Side Chains at the Interface of a Minibinder and Fgr Kinase

An arginine, set in a loop just past the end of a helix, marked one edge of the site examined here on the protein kinase domain of tyrosine-protein kinase Fgr. Beside it lay strands rich in nonpolar and aromatic residues. All structures and binding effects described here were computed rather than measured.

Target sequence: ITLERRLGTGCFGDVWLGTWNGSTKVAVKTLKPGTMSPKAFLEEAQVMKLLRHDKLVQLYAVVSEEPIYIVTEFMCHGSLLDFLKNPEGQDLRLPQLVDMAAQVAEGMAYMERMNYIHRDLRAANILVGERLACKIADFGLARLIKDDEYNPCQGSKFPIKWTAPEAALFGRFTIKSDVWSFGILLTELITKGRIPYPGMNKREVLEQVEQGYHMPCPPGCPASLYEAMEQTWRLDPEERPTFEYLQSFLEDYF

Starting minibinder, 65 residues: QHKDLTIEATIRPMPGNFYEVDLVITIDGRRIKISVFPTPEPGETDEEIVQRAIDMALELVDEMQ

This is the structural model for those sequences.
């Protein structure tokens, strides 16, 4: 593997573009020593090695002693959030946006069948490749903060605007809290990357959502798609649809 | 060039038609642990899968040098 250029810098290390065997493009995550424990950094790889699906970013290799590397599939258009804001993403029409949503729902339906929870589903954690392929990334990173629960009392940043109220208030992360996050992701798609709940801060969002508030129908969003969003935001998690249903609904939407 | 190279390999199948190959590579007294997750090519034997994993891992070791 030849590391060709740095694609970005995170608080825990760099991401590089590399070439494996002279022809295969890969992404290489490196751990910056002293920023987090190797065990915590490698927890993403422990989840990734158990999951293999066309709509999930594939793990290729792990170097488990320093220097620590996680080697994955390369996605040429980067995050969905950034892509939506680029000129190419701004030109996307509803059929393309619904197809991208269907691909995300397909990957999450796989995770649902495997009894896995993403905990951080949002456009920033979806990667886009050739021909608008969408693949779920960064699954499992939410666990790096503490145990299997996301602990808000640690003062760490977590995405309140994407997080179901039962998960945000009581740590009850389930596949149904991922369904809530998917509804927020749908608004990101339709609005071409607009931040959810514009004009509201994190505290305001949590207070209002707890009382049953949710975002209004975005401009240009069909009523039937908005109805699906509303289903994902039901206060009772058991009333929210499955990802299997959402996948089928989006694939058959037209 | 490496004067003292040993490789210990363990292969096991994973759900979904791929493998985990765990490698412990010792090069000139340095011990490196690498796991590779290959998808088998049609007709490929376990030995061939392990060899591809070793080849990839050695490329990673060379980059780490």

In the starting design, the binder's third strand paired with the target's backbone at Val62 and Ser64. Binder loop residues Phe18, Phe37 and Thr39 gathered around the arginine, Arg52, while the binder's helix covered target residues including Ile1, Trp20, Val63 and Tyr69. Each variant was made from the best design so far and compared with it.

The first variant combined K33G and F37H, which sharply lowered predicted affinity. Binder Lys33 had formed a salt bridge with target Glu65, and Phe37 had rested against target Lys49, Leu59 and Ala61. The variant could not be placed reliably on the target, so its contacts were unknown. Glycine may have loosened the pairing strand, and histidine may have been too polar, but their effects could not be separated.

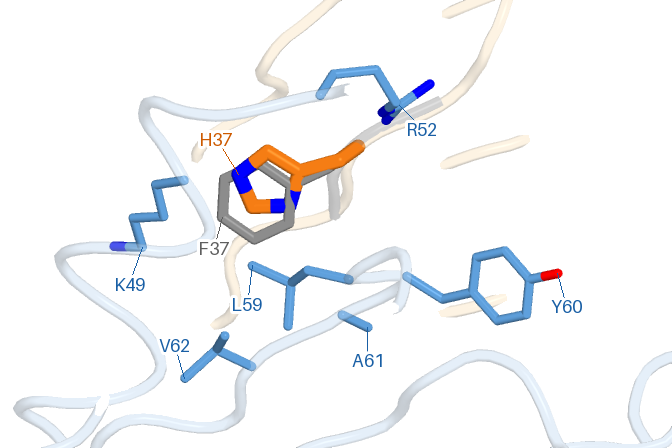
F37H, with the old side chain in gray, the new one in orange, and target residues including Lys49, Leu59 and Ala61 in blue. In every panel, a dashed line is a polar contact in that particular model; the discussion ignores those that don't recur across predictions.

After F18Y, predicted binding improved, and the edit was carried forward. The binder's loop residue still lay against target Arg52, and it gained a hydrogen bond to the backbone of target Lys49. Tyrosine differs from phenylalanine only by a hydroxyl, so the benefit probably came from adding a polar anchor while preserving the ring.

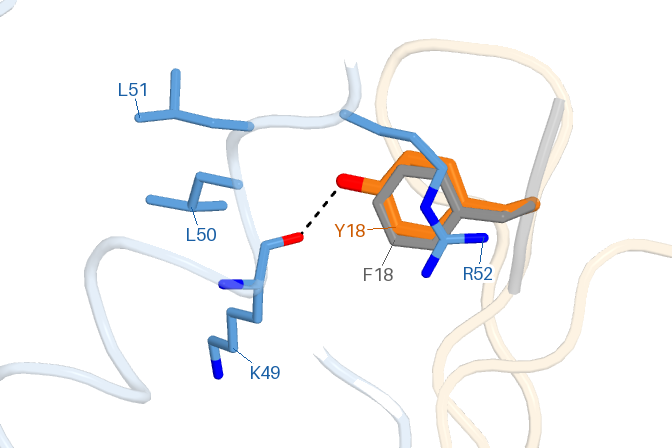
F18Y beside target Lys49, Leu50, Leu51 and Arg52.

The variant with L60R and E63D looked, in the model, like a far worse binder than the best design so far. On the binder's helix, Leu60 had touched target Ile1 and Val63, whereas arginine met Ile1, Trp20 and Tyr69. Asp63 exchanged packing against target Ile1 and Thr2 for a hydrogen bond to Ile1's backbone. A charge on this largely nonpolar surface was a plausible cause, although neither edit was isolated.

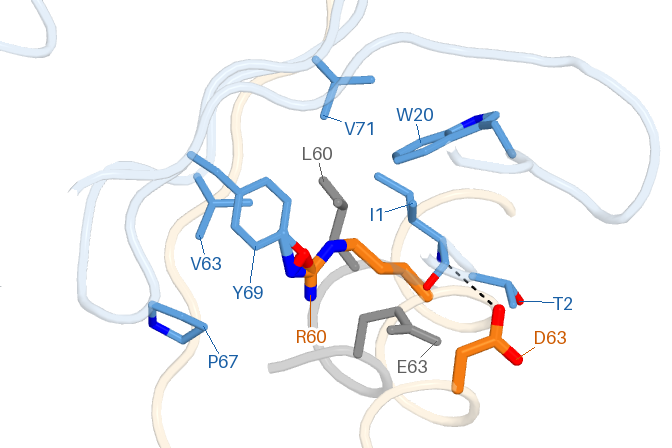
L60R and E63D near target Ile1, Thr2, Trp20, Val63 and Tyr69.

According to the model, E20D, K33M, V36F and E63L together likely diminished binding. The shorter Asp20 lost the binder's salt bridge to target Lys49, and the uncharged Met33 lost the one to target Glu65. Phe36 gained packing against target Trp20 and Ala61, and Leu63 reached target Leu3, but these additions apparently did not make up for the missing charge pairs.

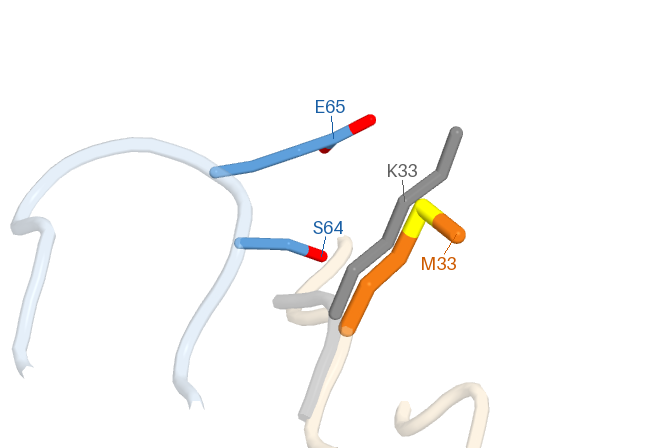
K33M next to target Ser64 and Glu65.

Pairing F37Y with E63L raised predicted affinity, and both edits were kept. Binder Tyr37 retained the backbone-mediated bonds to target Arg52 and Tyr60, though it no longer touched Ala61. Leu63 lay against target Ile1, Leu3 and Tyr69, where glutamate had met Ile1 and Thr2. Leucine seemed the better match for that nonpolar group, but the credit belonged to the pair.

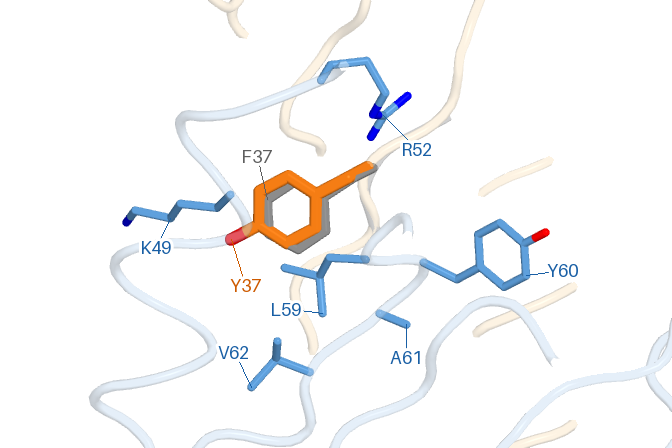
F37Y among target Lys49, Arg52, Leu59 and Tyr60.

With Y18W and V36M, computed binding remained comparable, and neither edit was adopted. Binder Trp18 still bonded to the backbone of target Lys49 and touched Arg52, while its other packing shifted from Lys49 to Leu50 and Leu51. Met36 reached target Trp20 and Ala61, where valine had only grazed the surface. The extra contact brought no evident net benefit.

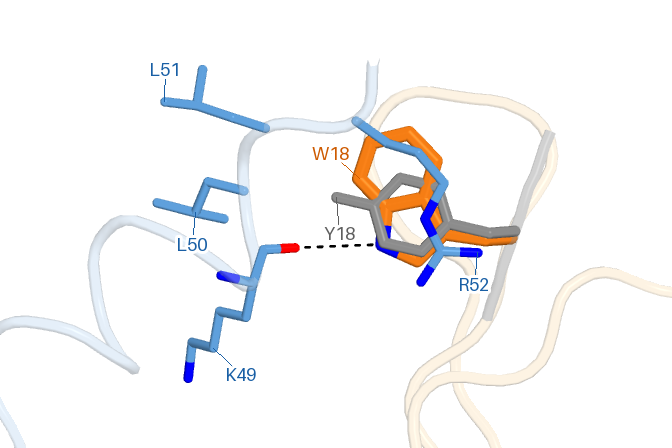
Y18W alongside target Lys49, Leu50, Leu51 and Arg52.

The variant carrying D4N, K33R, T39P and M56K was predicted to be a worse binder than the best design so far. Binder residue 4 made no lasting contact, and Arg33 preserved the salt bridge to target Glu65. Pro39, however, lost threonine's hydrogen bond to target Arg52, and Lys56 stayed on target Trp20 but gave up methionine's contacts with Tyr60 and Ala61. Either loss could have contributed.

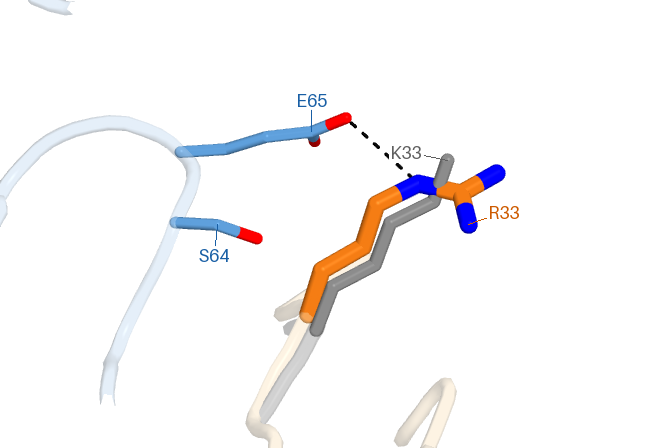
K33R with target Ser64 and Glu65.

On its own, K33R likely had no effect on binding, by the model's account, and it was not retained. Arginine reproduced lysine's backbone pairing with target Ser64 and its salt bridge with Glu65, so either positive side chain seemed to serve. This suggested that the previous variant had suffered from its other edits.

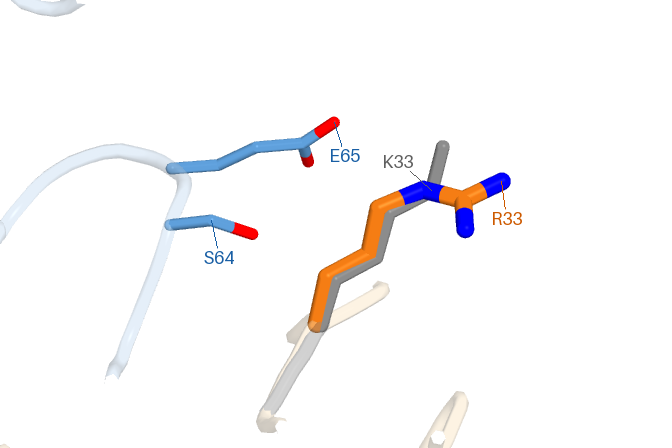
K33R beside Ser64 and Glu65 of the target.

Together, P15R, K33R, Y37W and M64Q raised predicted affinity, and this variant became the best design so far. Binder Arg15 reached target Met114, whereas proline had made no stable contact. Trp37 added target Ala61 and Val62 to the surface tyrosine had covered, and Arg33 gained a backbone hydrogen bond with target Glu65. At the end of the binder's helix, Gln64 lost methionine's contact with target Val63 but bonded to the backbone of Glu65 and Pro67, a natural role for an amide beside a loop. No single edit could be credited.

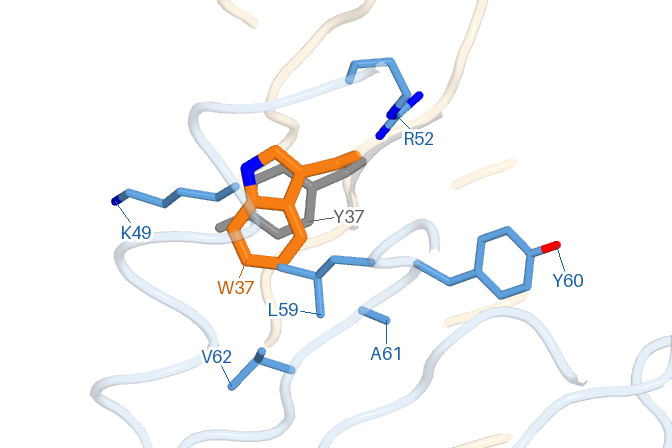
Y37W among target Lys49, Leu59, Ala61 and Val62.

After L60D, modelled binding deteriorated greatly. Binder Leu60 had nestled against target Ile1, Val63 and Val71. Aspartate hydrogen-bonded to target Tyr69 and the Ile1 backbone but left both valines, and binder Trp37 lost its backbone pairing with target Tyr60. Taking a carboxylate out of water is costly, and the new bonds probably could not repay that cost or replace the lost packing.

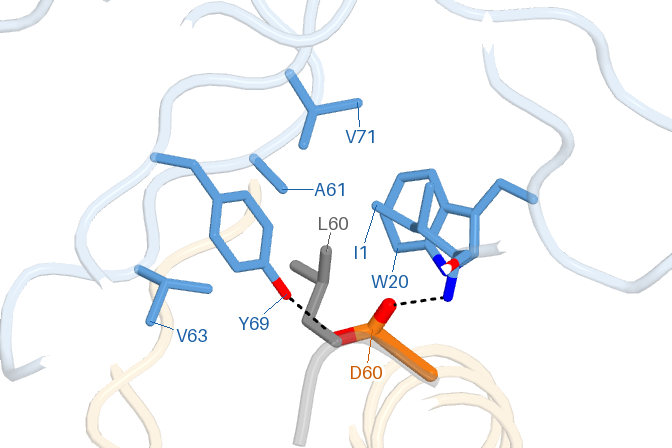
L60D near target Ile1, Trp20, Val63, Tyr69 and Val71.

The D4N variant looked neither better nor worse in predicted binding than the best design so far, which stayed in place. Neither aspartate nor asparagine in this binder loop held a contact with the target, so removing the charge presumably mattered little to the interface.

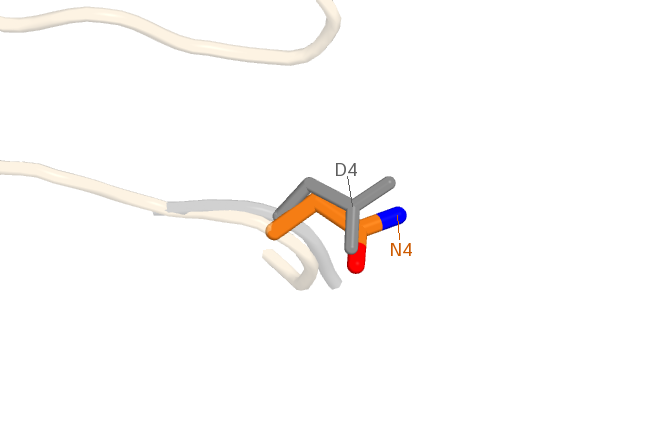
D4N, with no target residue close enough to be drawn.

The model indicated that Y18I likely diminished binding. Binder Tyr18 had been hydrogen-bonding to the backbone of target Lys49 and Leu50, while isoleucine kept only the packing against Arg52. Binder Trp37 and Thr39 also lost their hydrogen bonds to that arginine, which suggested that the ring helped hold it in position for them.

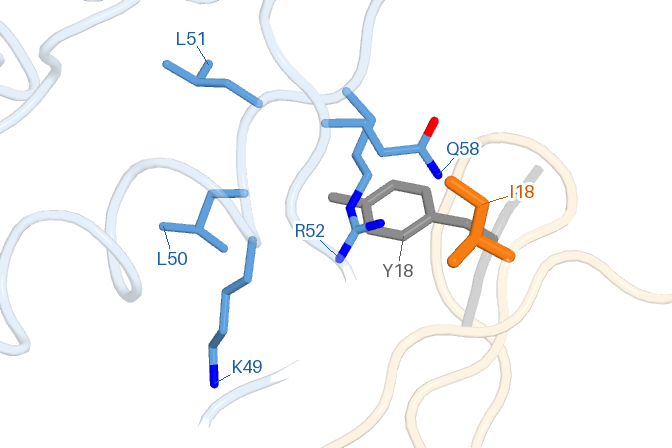
Y18I beside target Lys49, Leu50, Arg52 and Gln58.

At the same position, Y18Q lowered predicted affinity. Glutamine touched target Arg52 and hydrogen-bonded to it, but tyrosine's bonds to the target backbone disappeared, as did those from binder Trp37 and Thr39 to Arg52. Polarity alone seemed insufficient without a large ring to present the donor to the backbone.

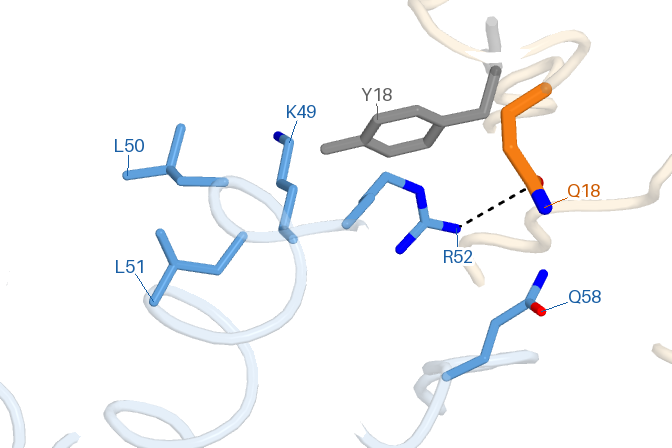
Y18Q beside target Lys49, Leu50, Arg52 and Gln58.

Following I34V, W37F, L63Q and Q64M, computed binding deteriorated. Binder Val34 still touched target Val63, but Phe37 lost tryptophan's contact with target Val62. Gln63 bonded to the backbone of target Ile1 while abandoning Leu3 and Tyr69, and Met64 regained target Val63 at the expense of the bonds to the Glu65 and Pro67 backbone. The helix end may have preferred its earlier arrangement of nonpolar and polar residues, although the edits were not separated.

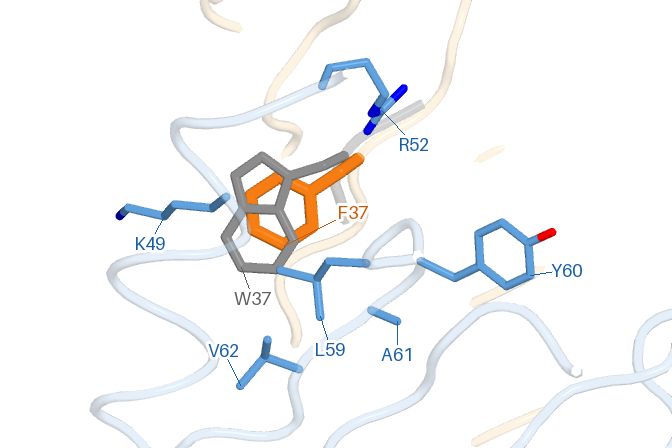
W37F among target Lys49, Leu59, Ala61 and Val62.

The L60V variant looked like a worse binder in the model than the best design so far. Valine stayed in contact with target Ile1 but did not reach Val63 or Val71. It is shorter than leucine and less suited to a helix, so this position appeared to need the proper reach and shape as well as nonpolar character.

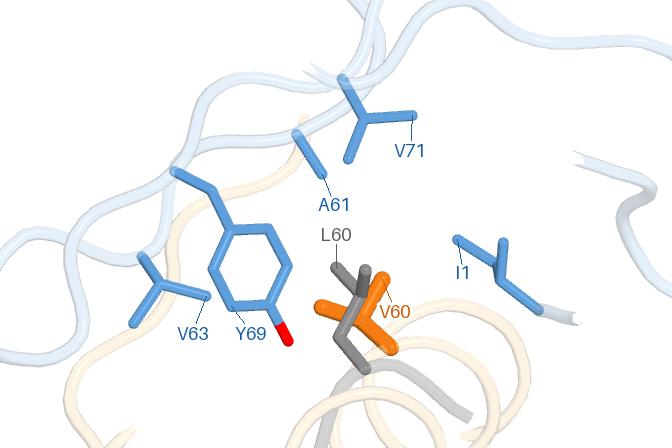
L60V near target Ile1, Val63 and Val71.

By computation, I27V and W37Y together likely left binding unaffected, and they were set aside. Binder residue 27, on the second strand, had no persistent target contact in either form. Tyr37 gave up target Ala61 and Val62 but kept Lys49, Leu59 and the bonds to Arg52 and Tyr60. Tryptophan's extra coverage therefore seemed dispensable, and the earlier gain that included Y37W may have owed more to the accompanying edits.

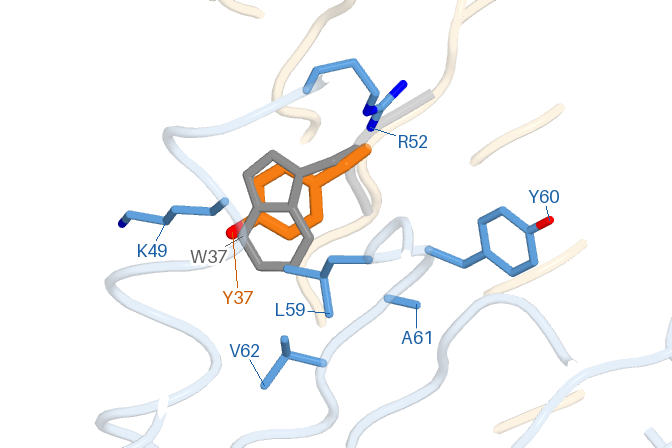
W37Y among target Lys49, Arg52, Leu59 and Tyr60.

The edit E59H kept predicted affinity about the same and was not taken up. On the binder's helix, Glu59 had hydrogen-bonded to target Trp20 and to the backbone of Ile1 and Asn21, whereas histidine merely leaned against Trp20. The contacts did not explain why losing those bonds cost so little.

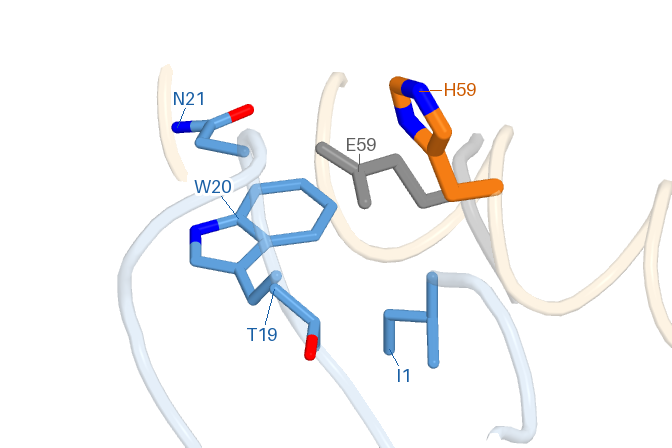
E59H next to target Ile1, Thr19, Trp20 and Asn21.

After T39D and I54K, expected binding remained comparable, so the best design so far was unchanged. Binder Asp39 replaced threonine's hydrogen bond to target Arg52 with a salt bridge and also bonded to target Gln58, while helix residue 54 had no regular partner on the target. Contacts lost elsewhere, by binder Arg33 and Met56, may have offset the new charge pair.

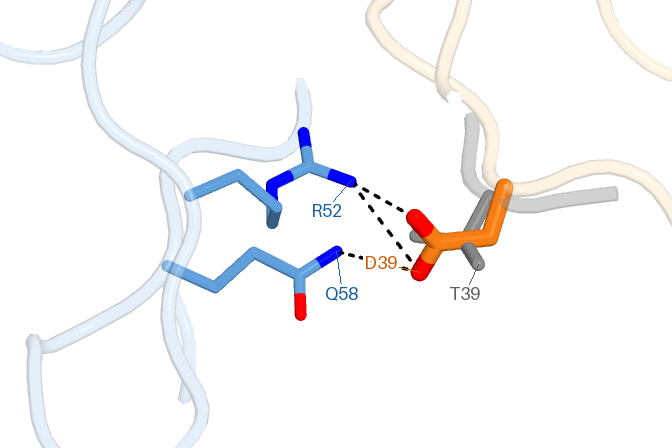
T39D with target Arg52 and Gln58.

The best design overall carried P15R, F18Y, K33R, F37W, E63L and M64Q relative to the start. It was predicted to bind far better than the starting design, and its interface was modelled with confidence.

Final sequence: QHKDLTIEATIRPMRGNYYEVDLVITIDGRRIRISVWPTPEPGETDEEIVQRAIDMALELVDLQQ

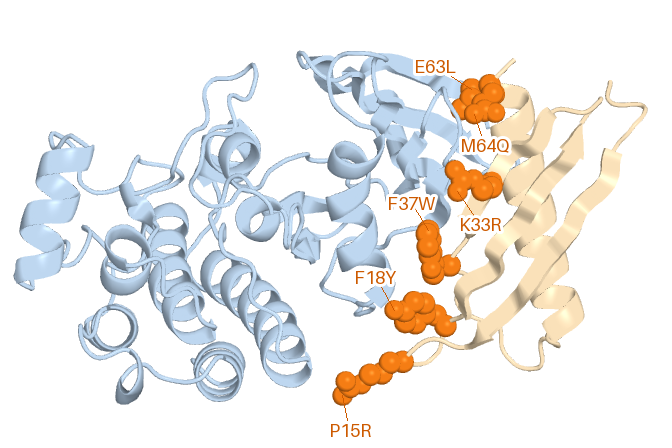
The whole final complex, with the target in pale blue, the binder in pale orange, and side chains that differ from the start as orange spheres.

Taken together, the predictions favored a binder that paired its strand, through residues 33 and 35, with target Ser64 and Val62 and covered the surface on either side. Near target Arg52, they favored a ring with a hydrogen-bond donor at binder position 18 and a large aromatic residue at 37, with tyrosine or tryptophan serving at each. Threonine or aspartate at binder position 39 supplied a polar partner for the arginine. Binder Glu20 and a lysine or arginine at 33 complemented target Lys49 and Glu65, although those salt bridges were removed only alongside other edits.

Along the binder's helix, the clearest preference was for leucine at 60, against target Ile1, Val63 and Val71. Nonpolar Met56 and Leu63, the amide of Gln64 and the loop residue Arg15 were supported only by combined edits, while binder positions 4, 27, 54 and 59 tolerated the changes tried. The predictions argued against a shorter side chain at 60, against losing the ring at 18, and against combining glycine at 33 with histidine at 37. Most consistently, they favored keeping charge out of binder position 60, even when it brought new hydrogen bonds.